Q: The target is a bacterial virulence factor domain-containing protein, or possibly one domain of it: MAHYQVLYWDDIPTQVKAWDEFDEAKVQLDPVFMERVDARAQKEGKIDSASYLGAFKWSDPQEREGEADDVADELKLELEAKYL

The starting minibinder is: EEEEEEEEEEELSEEEEELREKFELMMSVYEMFKRRRREEAEYIERVEEEGEEEEEGEKERDERILARIAKNIDSIFKILKELRAELEELEEEQ

In silico complex, binder last:
Amino acid sequence: MAHYQVLYWDDIPTQVKAWDEFDEAKVQLDPVFMERVDARAQKEGKIDSASYLGAFKWSDPQEREGEADDVADELKLELEAKYL
Amino acid sequence: EEEEEEEEEEELSEEEEELREKFELMMSVYEMFKRRRREEAEYIERVEEEGEEEEEGEKERDERILARIAKNIDSIFKILKELRAELEELEEEQ
């Protein structure tokens, strides 16, 4: 049983963090997601440090069966399939 | 009274926990941007080594992207230093 959080910039996922009793895993999503973040920030005028960095937020923790590494990789694939 | 002291201790613990969570959030963002900087620099170097010719505007755009990532890294680092200082100040309050 692992717990996980997704790092969002506003509503765009960028990273997954998962952990269990033994390990913690972090995986970065496809670079296109951060390209979308930067394009969105520029279009919306959120380019100063406070506005830009303030939009990063972890989701609420959730649980998934499996080890931390497997859960993180699985979530990455799911989010990429959903949004790419 | 004793209840008042316990409530103050709980509030300080919650404040410290919130700062630690924000610090960890910014650390994760910091690590992500350092990786982005490395990957962008490697992309630019690979393009130059492979002898691919790009239009001048494209090369300048790639370099501007790299510079923007580096600027964000500096901003995140400053935030991390400020958060660390706040955490150390709270830890010194006993």

Where do they meet?

A: The binder's first helix lies across the target's strand residues Lys26, Gln28, Phe56 and Trp58, reaching helical Met34 and Asp38. Its second helix meets target Ser49, Tyr52 and Leu53. All structures and binding effects here are computed, not measured, and may be mistaken. Each step mutates the template, meaning the best binder so far.

Q: The first step puts arginine in place of Glu6, glycine in place of Glu8, aspartate in place of Ser28 and leucine in place of Met32. Neither glutamate makes steady contact; Ser28 hydrogen-bonds to target Lys26, and Met32 rests against target Gln28, Met34 and Phe56. Which direction does binding move?

A: Downward, in the prediction. Leu32 keeps those partners, while Asp28 forms salt bridges with target Lys17 and Lys26, so the contacts don't explain the loss. Glycine may destabilize the first helix.

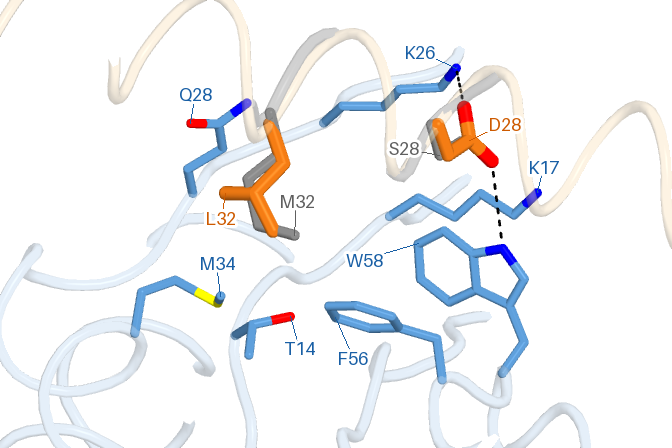
Leucine in place of Met32 and aspartate in place of Ser28 near target Lys26 and Phe56, with old side chains gray, new ones orange and target residues blue. These views use one predicted model apiece and draw its polar contacts as dashes; the text goes by what most predictions agree on, which may be fewer bonds.

Q: Next come tryptophan in place of Met26, asparagine in place of Arg36, valine in place of Asn72 and phenylalanine in place of Ile76. Met26 grazes target Leu53, Ile76 leans on it, Arg36 pairs with target Asp38, and Asn72 meets target Tyr52. Where does this variant stand?

A: Far behind the template in predicted binding, with no reliable placement. A lost salt bridge or crowding around target Leu53 could contribute.

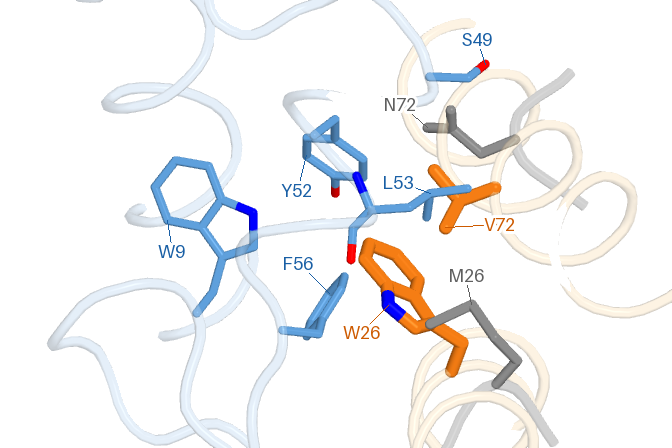
Tryptophan in place of Met26 and valine in place of Asn72, overlaid on the template pose near target Tyr52 and Leu53.

Q: Take tyrosine in place of Leu25, tyrosine in place of Met32, tryptophan in place of Arg36 and valine in place of Asn72. Leu25 nestles against target Phe56 and Trp58. Bad news for binding?

A: Yes, predicted binding suffers greatly, and the binder's position is uncertain. Three added aromatic side chains may overfill the first helix's contact face.

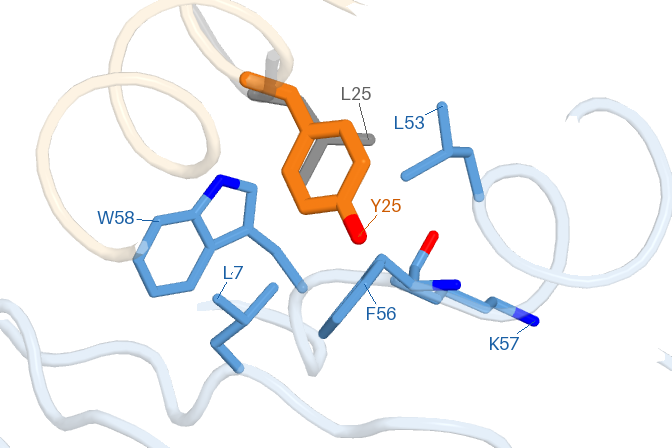
Tyrosine in place of Leu25, overlaid on the template pose near target Phe56 and Trp58.

Q: Consider phenylalanine in place of Met26, glutamate in place of Ser28, alanine in place of Val29 and lysine in place of Arg35. Val29 sits on target Phe56, and Arg35 brushes target Gln28. Would this be preferred?

A: No, the template is predicted to bind far better. No convincing arrangement emerges; alanine may leave a gap over target Phe56, though its effect isn't isolated.

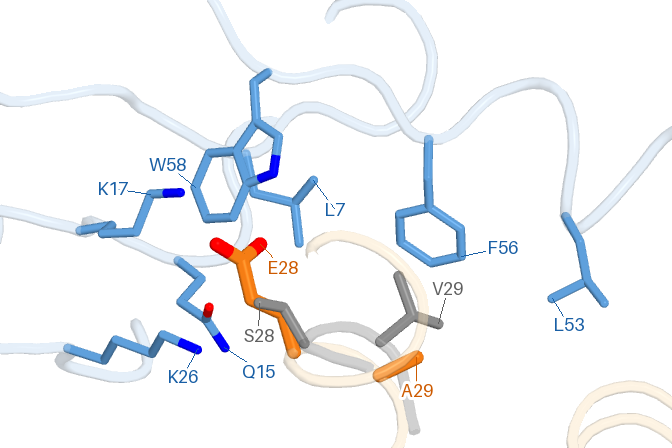
Glutamate in place of Ser28 and alanine in place of Val29, overlaid on the template pose near target Lys26 and Phe56.

Q: Which way does binding move with lysine in place of Ile65, a second-helix residue without steady target contact?

A: Upward, by prediction, so this becomes the template. Lys65 only skims target Glu35. Attraction between opposite charges may help, as may replacing a greasy side chain with a water-friendly one.

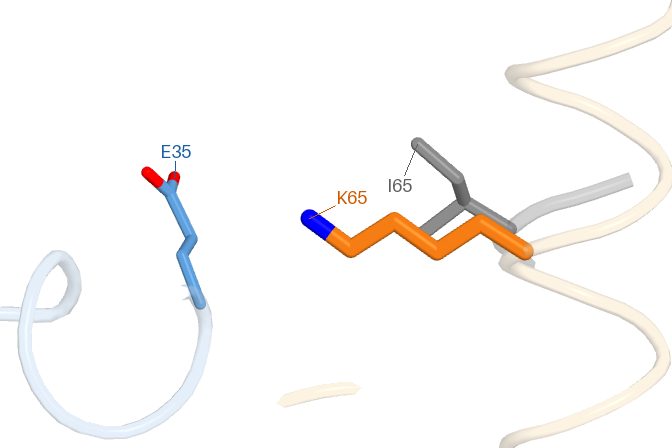
Lysine in place of Ile65 near target Glu35.

Q: Now put valine in place of Leu25, lysine in place of Arg36, valine in place of Lys65 and glycine in place of Asn72. Their target neighbors include Trp58, Asp38, Glu35 and Tyr52, respectively. Where does that stand?

A: Far behind in the prediction, without a trustworthy pose. Valine and glycine favor helices less, and shorter side chains may not reach their partners.

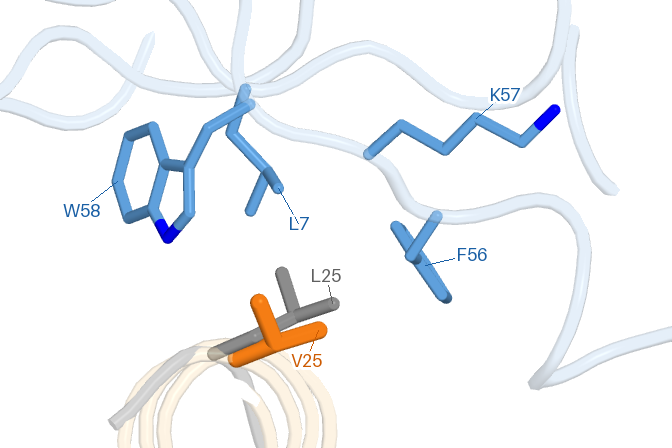
Valine in place of Leu25, overlaid on the template pose near target Phe56 and Trp58.

Q: Suppose we have aspartate in place of Ser28, alanine in place of Val29, tyrosine in place of Phe33 and lysine in place of Arg35. Phe33 lies among target Met34, Tyr52 and Phe56. Is that bad news?

A: Yes, modelled binding falls sharply, and no dependable pose appears. Burying tyrosine's hydroxyl among hydrophobic residues could be costly, as could trimming Val29.

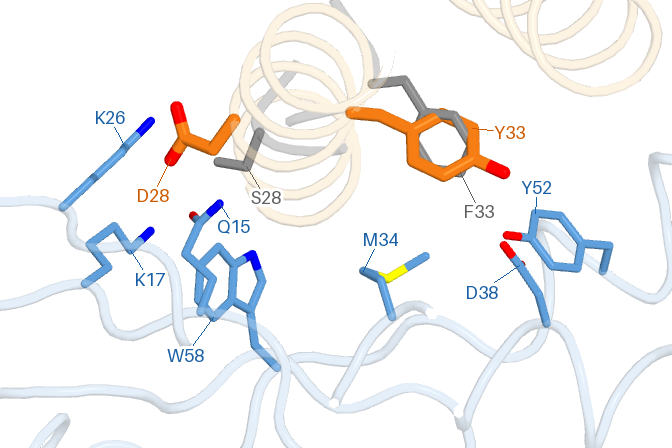
Tyrosine in place of Phe33 and aspartate in place of Ser28, overlaid on the template pose near target Tyr52 and Lys26.

Q: Would histidine in place of Asn72, which rests on target Tyr52, be preferred?

A: No; neither is predicted to bind better, so the template stays. Histidine meets the same ring, apparently doing the same job.

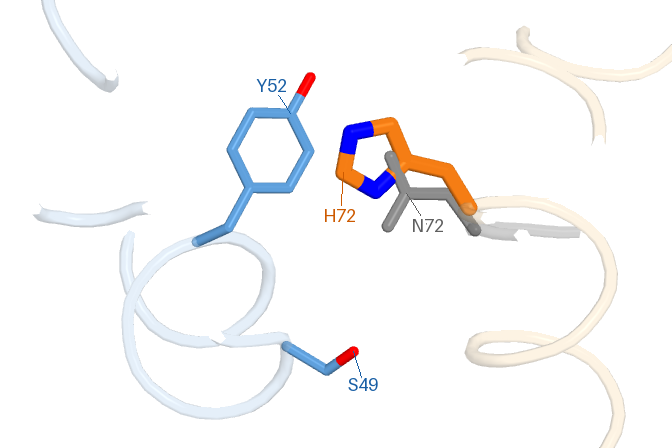
Histidine in place of Asn72 near target Ser49 and Tyr52.

Q: Take methionine in place of Arg35, glutamine in place of Asn72, alanine in place of Ser75 and tryptophan in place of Ile79. Ser75 hydrogen-bonds to target Ser49, and Ile79 grazes target Leu53. Which direction does binding go?

A: Steeply downward, as computed. That hydrogen bond disappears, although Trp79 covers target Ala50 and Leu53 and Met35 still meets target Gln28. The contacts offer no clear culprit, but added hydrophobic contact evidently guarantees nothing.

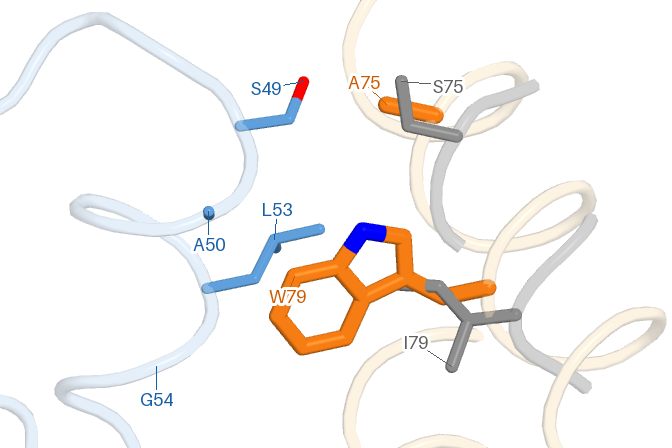
Tryptophan in place of Ile79 and alanine in place of Ser75 near target Ser49 and Leu53.

Q: Next are serine in place of Glu1, leucine in place of Met32, leucine in place of Phe33 and alanine in place of Ser75. Glu1 has no steady partner; Met32 and Phe33 both contact target Met34 and Phe56. Where does this stand?

A: Ahead in predicted binding, and all four mutations enter the template. Leu32 fits against target Thr14, Gln28 and Met34, and Leu33 against target Tyr52, while Ala75 gives up the hydrogen bond. Binder Glu24 gains a salt bridge to target Lys17, and binder Glu31 and Arg35 gain hydrogen bonds to target Gln28. The compact leucines may let the first helix settle better, but no mutation can be credited alone.

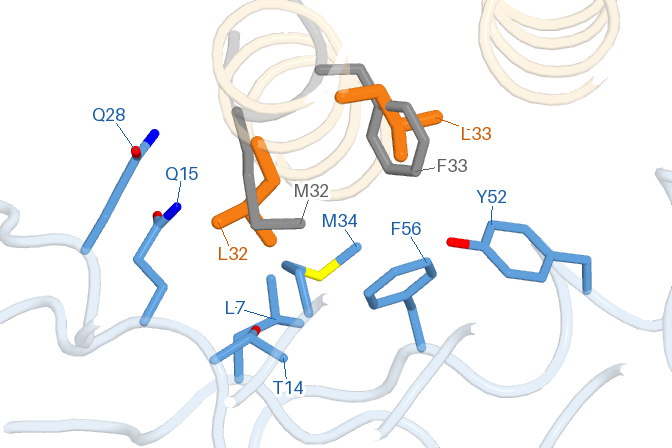
Leucine in place of both Met32 and Phe33 near target Thr14, Gln28, Met34 and Tyr52.

Q: Consider glutamine in place of Glu31, tyrosine in place of Leu33, aspartate in place of Glu39 and glutamine in place of Ala75. Glu31 makes a backbone hydrogen bond to target Gln28, and Glu39 touches target Pro31. Bad news?

A: Yes, expected binding suffers badly, with the placement unresolved. Both variants carrying binder Tyr33 fare poorly, suggesting a bad fit, though each has other mutations.

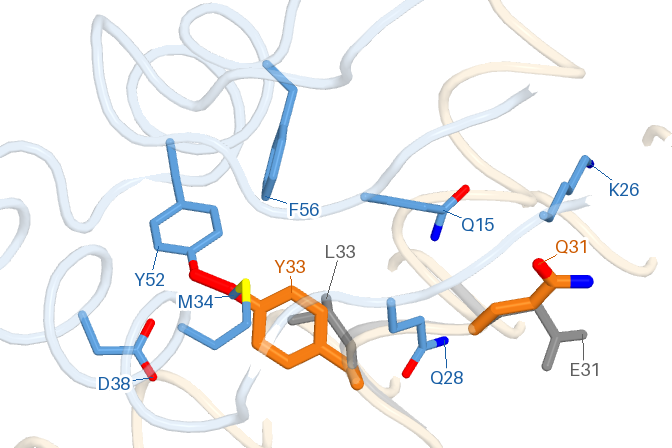
Tyrosine in place of Leu33 and glutamine in place of Glu31, overlaid on the template pose near target Gln28 and Tyr52.

Q: What about tryptophan in place of Leu25, lysine in place of Arg35, leucine in place of Arg36 and leucine in place of Glu39? Arg35 now hydrogen-bonds to target Gln28 and the backbone of target Leu29; Arg36 pairs with target Asp38. Is this preferable?

A: No, the template's predicted binding is far better. Trp25 still meets target Phe56 and Trp58, but Lys35 scarcely reaches target Gln28 and Leu36 cannot form a salt bridge. Losing both arginines' polar links plausibly matters.

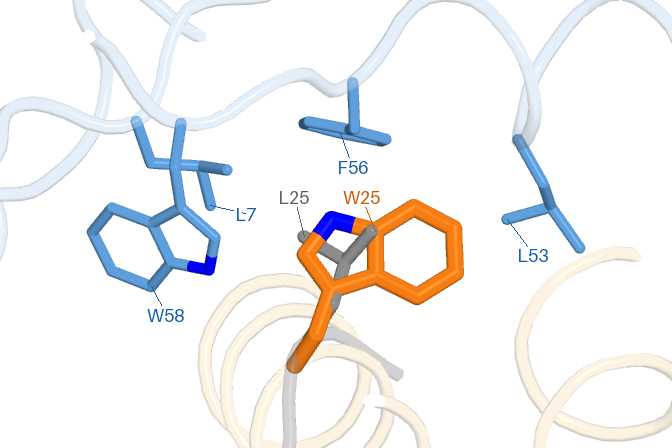
Tryptophan in place of Leu25 near target Phe56 and Trp58.

Q: Which way does binding move with asparagine in place of Glu2, which has no steady target contact?

A: Nowhere; the prediction stays flat and the template is unchanged. Asn2 also lies away from the interface, which probably explains it.

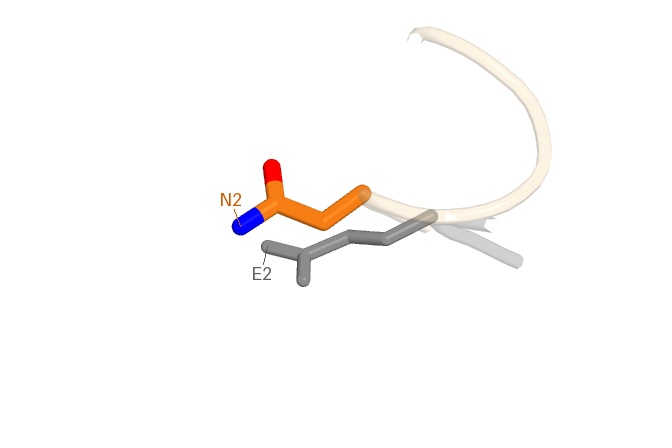
Asparagine in place of Glu2, with no target residue close enough to draw.

Q: And phenylalanine in place of Arg35, which lies against target Pro31 while hydrogen-bonding to target Gln28 and Leu29? Where does that stand?

A: Behind the template, as modelled. The ring contacts target Gln28 but cannot donate those hydrogen bonds, and binder Glu31 loses its backbone bond too. This lone mutation suggests that arginine's polar tip supplies something bulk cannot.

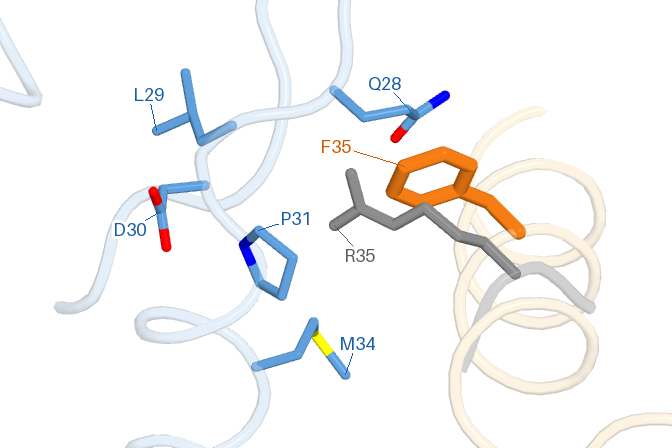
Phenylalanine in place of Arg35 near target Gln28, Leu29 and Pro31.

Q: Take glycine in place of Glu24, asparagine in place of Met26, glutamine in place of Glu31 and tyrosine in place of Arg68. Glu24 bridges target Lys17 and Lys26 and hydrogen-bonds to target Trp58; Arg68 brushes target Gln42. Is this bad news?

A: Yes, predicted binding drops heavily, leaving no credible pose. Glycine removes the carboxylate serving those lysines and may also loosen the helix.

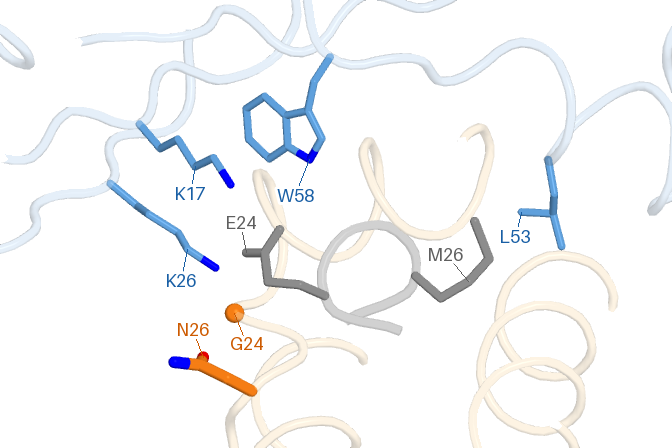
Glycine in place of Glu24 and asparagine in place of Met26, overlaid on the template pose near target Lys17, Lys26 and Leu53.

Q: Now come phenylalanine in place of Glu24, glutamine in place of Ser28, lysine in place of Arg35 and leucine in place of Arg68. Glu24 and Ser28 share target Lys26. Would this variant be preferred?

A: No, the template is expected to bind far better. The binder sits differently, with its Gln28 hydrogen-bonding to the target's Gln28 and its Lys35 lacking a steady partner. The replaced polar residues may help hold the helix in register.

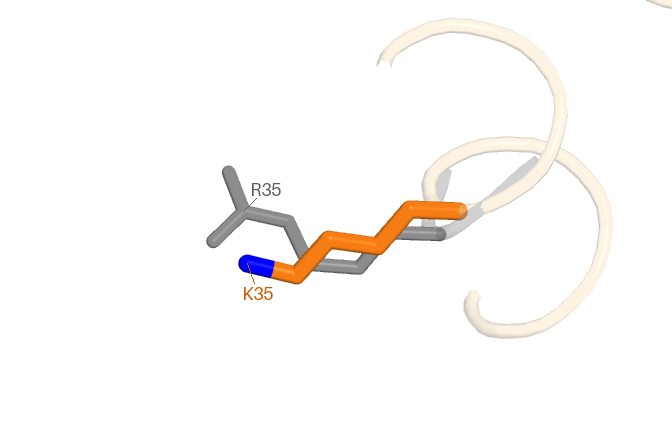
Lysine in place of Arg35, with the template overlaid on the variant's pose and no target residue close enough to draw.

Q: Which direction does binding take with phenylalanine in place of Arg36, which lies along target Glu35 and pairs with target Asp38?

A: Downward, according to the prediction. Phe36 contacts target Met34 and Glu35, and binder Arg68 takes over the salt bridge. However, binder Arg35 loses its bond to target Leu29, and binder Glu40 approaches the like-charged target Glu35. This acidic patch probably prefers a positive residue at binder position 36.

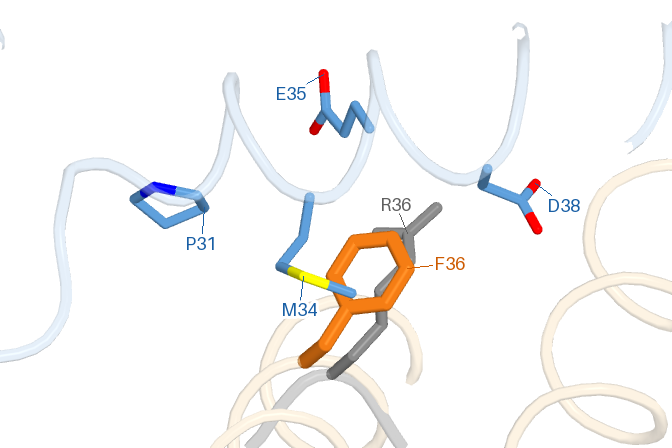
Phenylalanine in place of Arg36 near target Met34, Glu35 and Asp38.

Q: Consider tryptophan in place of Leu25, methionine in place of Leu33, glutamine in place of Arg35 and lysine in place of Asn72. Leu33 and Asn72 touch target Tyr52, and Asn72 now hydrogen-bonds to target Ser49. Where does this stand?

A: Far behind in computed binding, with a pose too uncertain to interpret. Altered packing and the loss of Arg35 could both contribute.

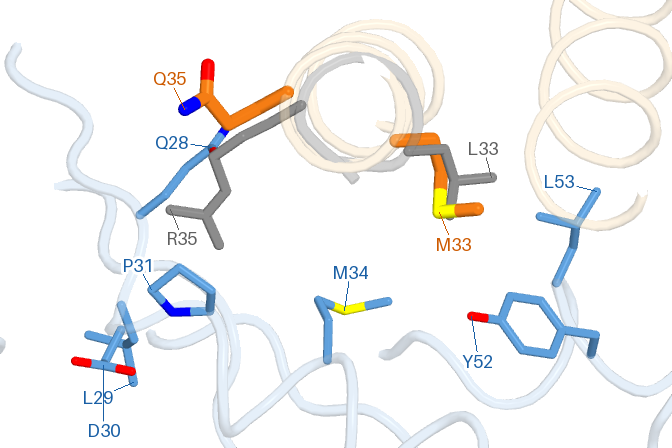
Glutamine in place of Arg35 and methionine in place of Leu33 near target Gln28 and Tyr52.

Q: Suppose we put phenylalanine in place of Arg36, alanine in place of Asp74, lysine in place of Glu88 and leucine in place of Glu93. Only Arg36 has steady target partners, Glu35 and Asp38. Bad news?

A: Yes, predicted binding suffers severely. The binder shifts, bringing Phe36 against target Gln28 and Pro31. The drop exceeds that with Phe36 alone, so the other mutations seem to matter despite making no steady contact, perhaps through overall charge.

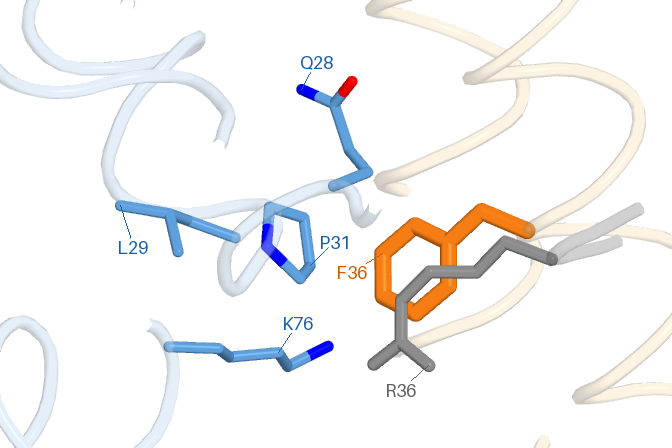
Phenylalanine in place of Arg36 near target Gln28 and Pro31, with the template overlaid on the variant's pose.

Q: Which design is best overall?

A: The one carrying Ser1, Leu32, Leu33, Lys65 and Ala75. It has a confidently modelled interface and is predicted to bind far better than the start: SEEEEEEEEEELSEEEEELREKFELMMSVYELLKRRRREEAEYIERVEEEGEEEEEGEKERDERKLARIAKNIDAIFKILKELRAELEELEEEQ

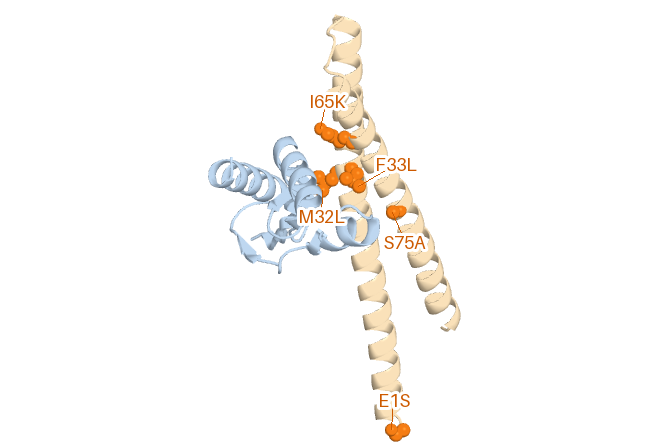
The whole final complex, with the target pale blue, the binder pale orange and side chains that differ from the start as orange spheres.

Q: What does this target want from a binder?

A: The predictions favor medium-sized hydrophobic side chains at the center: binder Leu25 and Val29 on target Phe56, Leu32 on target Met34, Leu33 on target Tyr52 and Ile76 on target Leu53.

Around them, they favor matched polar groups. Binder Glu24 pairs with target Lys17 and Lys26, while binder Ser28 and Asn72 hydrogen-bond to target Lys26 and Ser49, respectively; histidine also serves at position 72. Single mutations give the clearest support to three positive binder residues: Arg35 bonding to target Gln28 and Leu29, Arg36 pairing with target Asp38, and Lys65 near target Glu35.

They disfavor phenylalanine in place of either arginine. With less certainty, because these mutations come in groups, they also argue against aromatics at binder position 25, alanine at 29, tyrosine at 33, glycine within the helices and removing the negative charge at 24.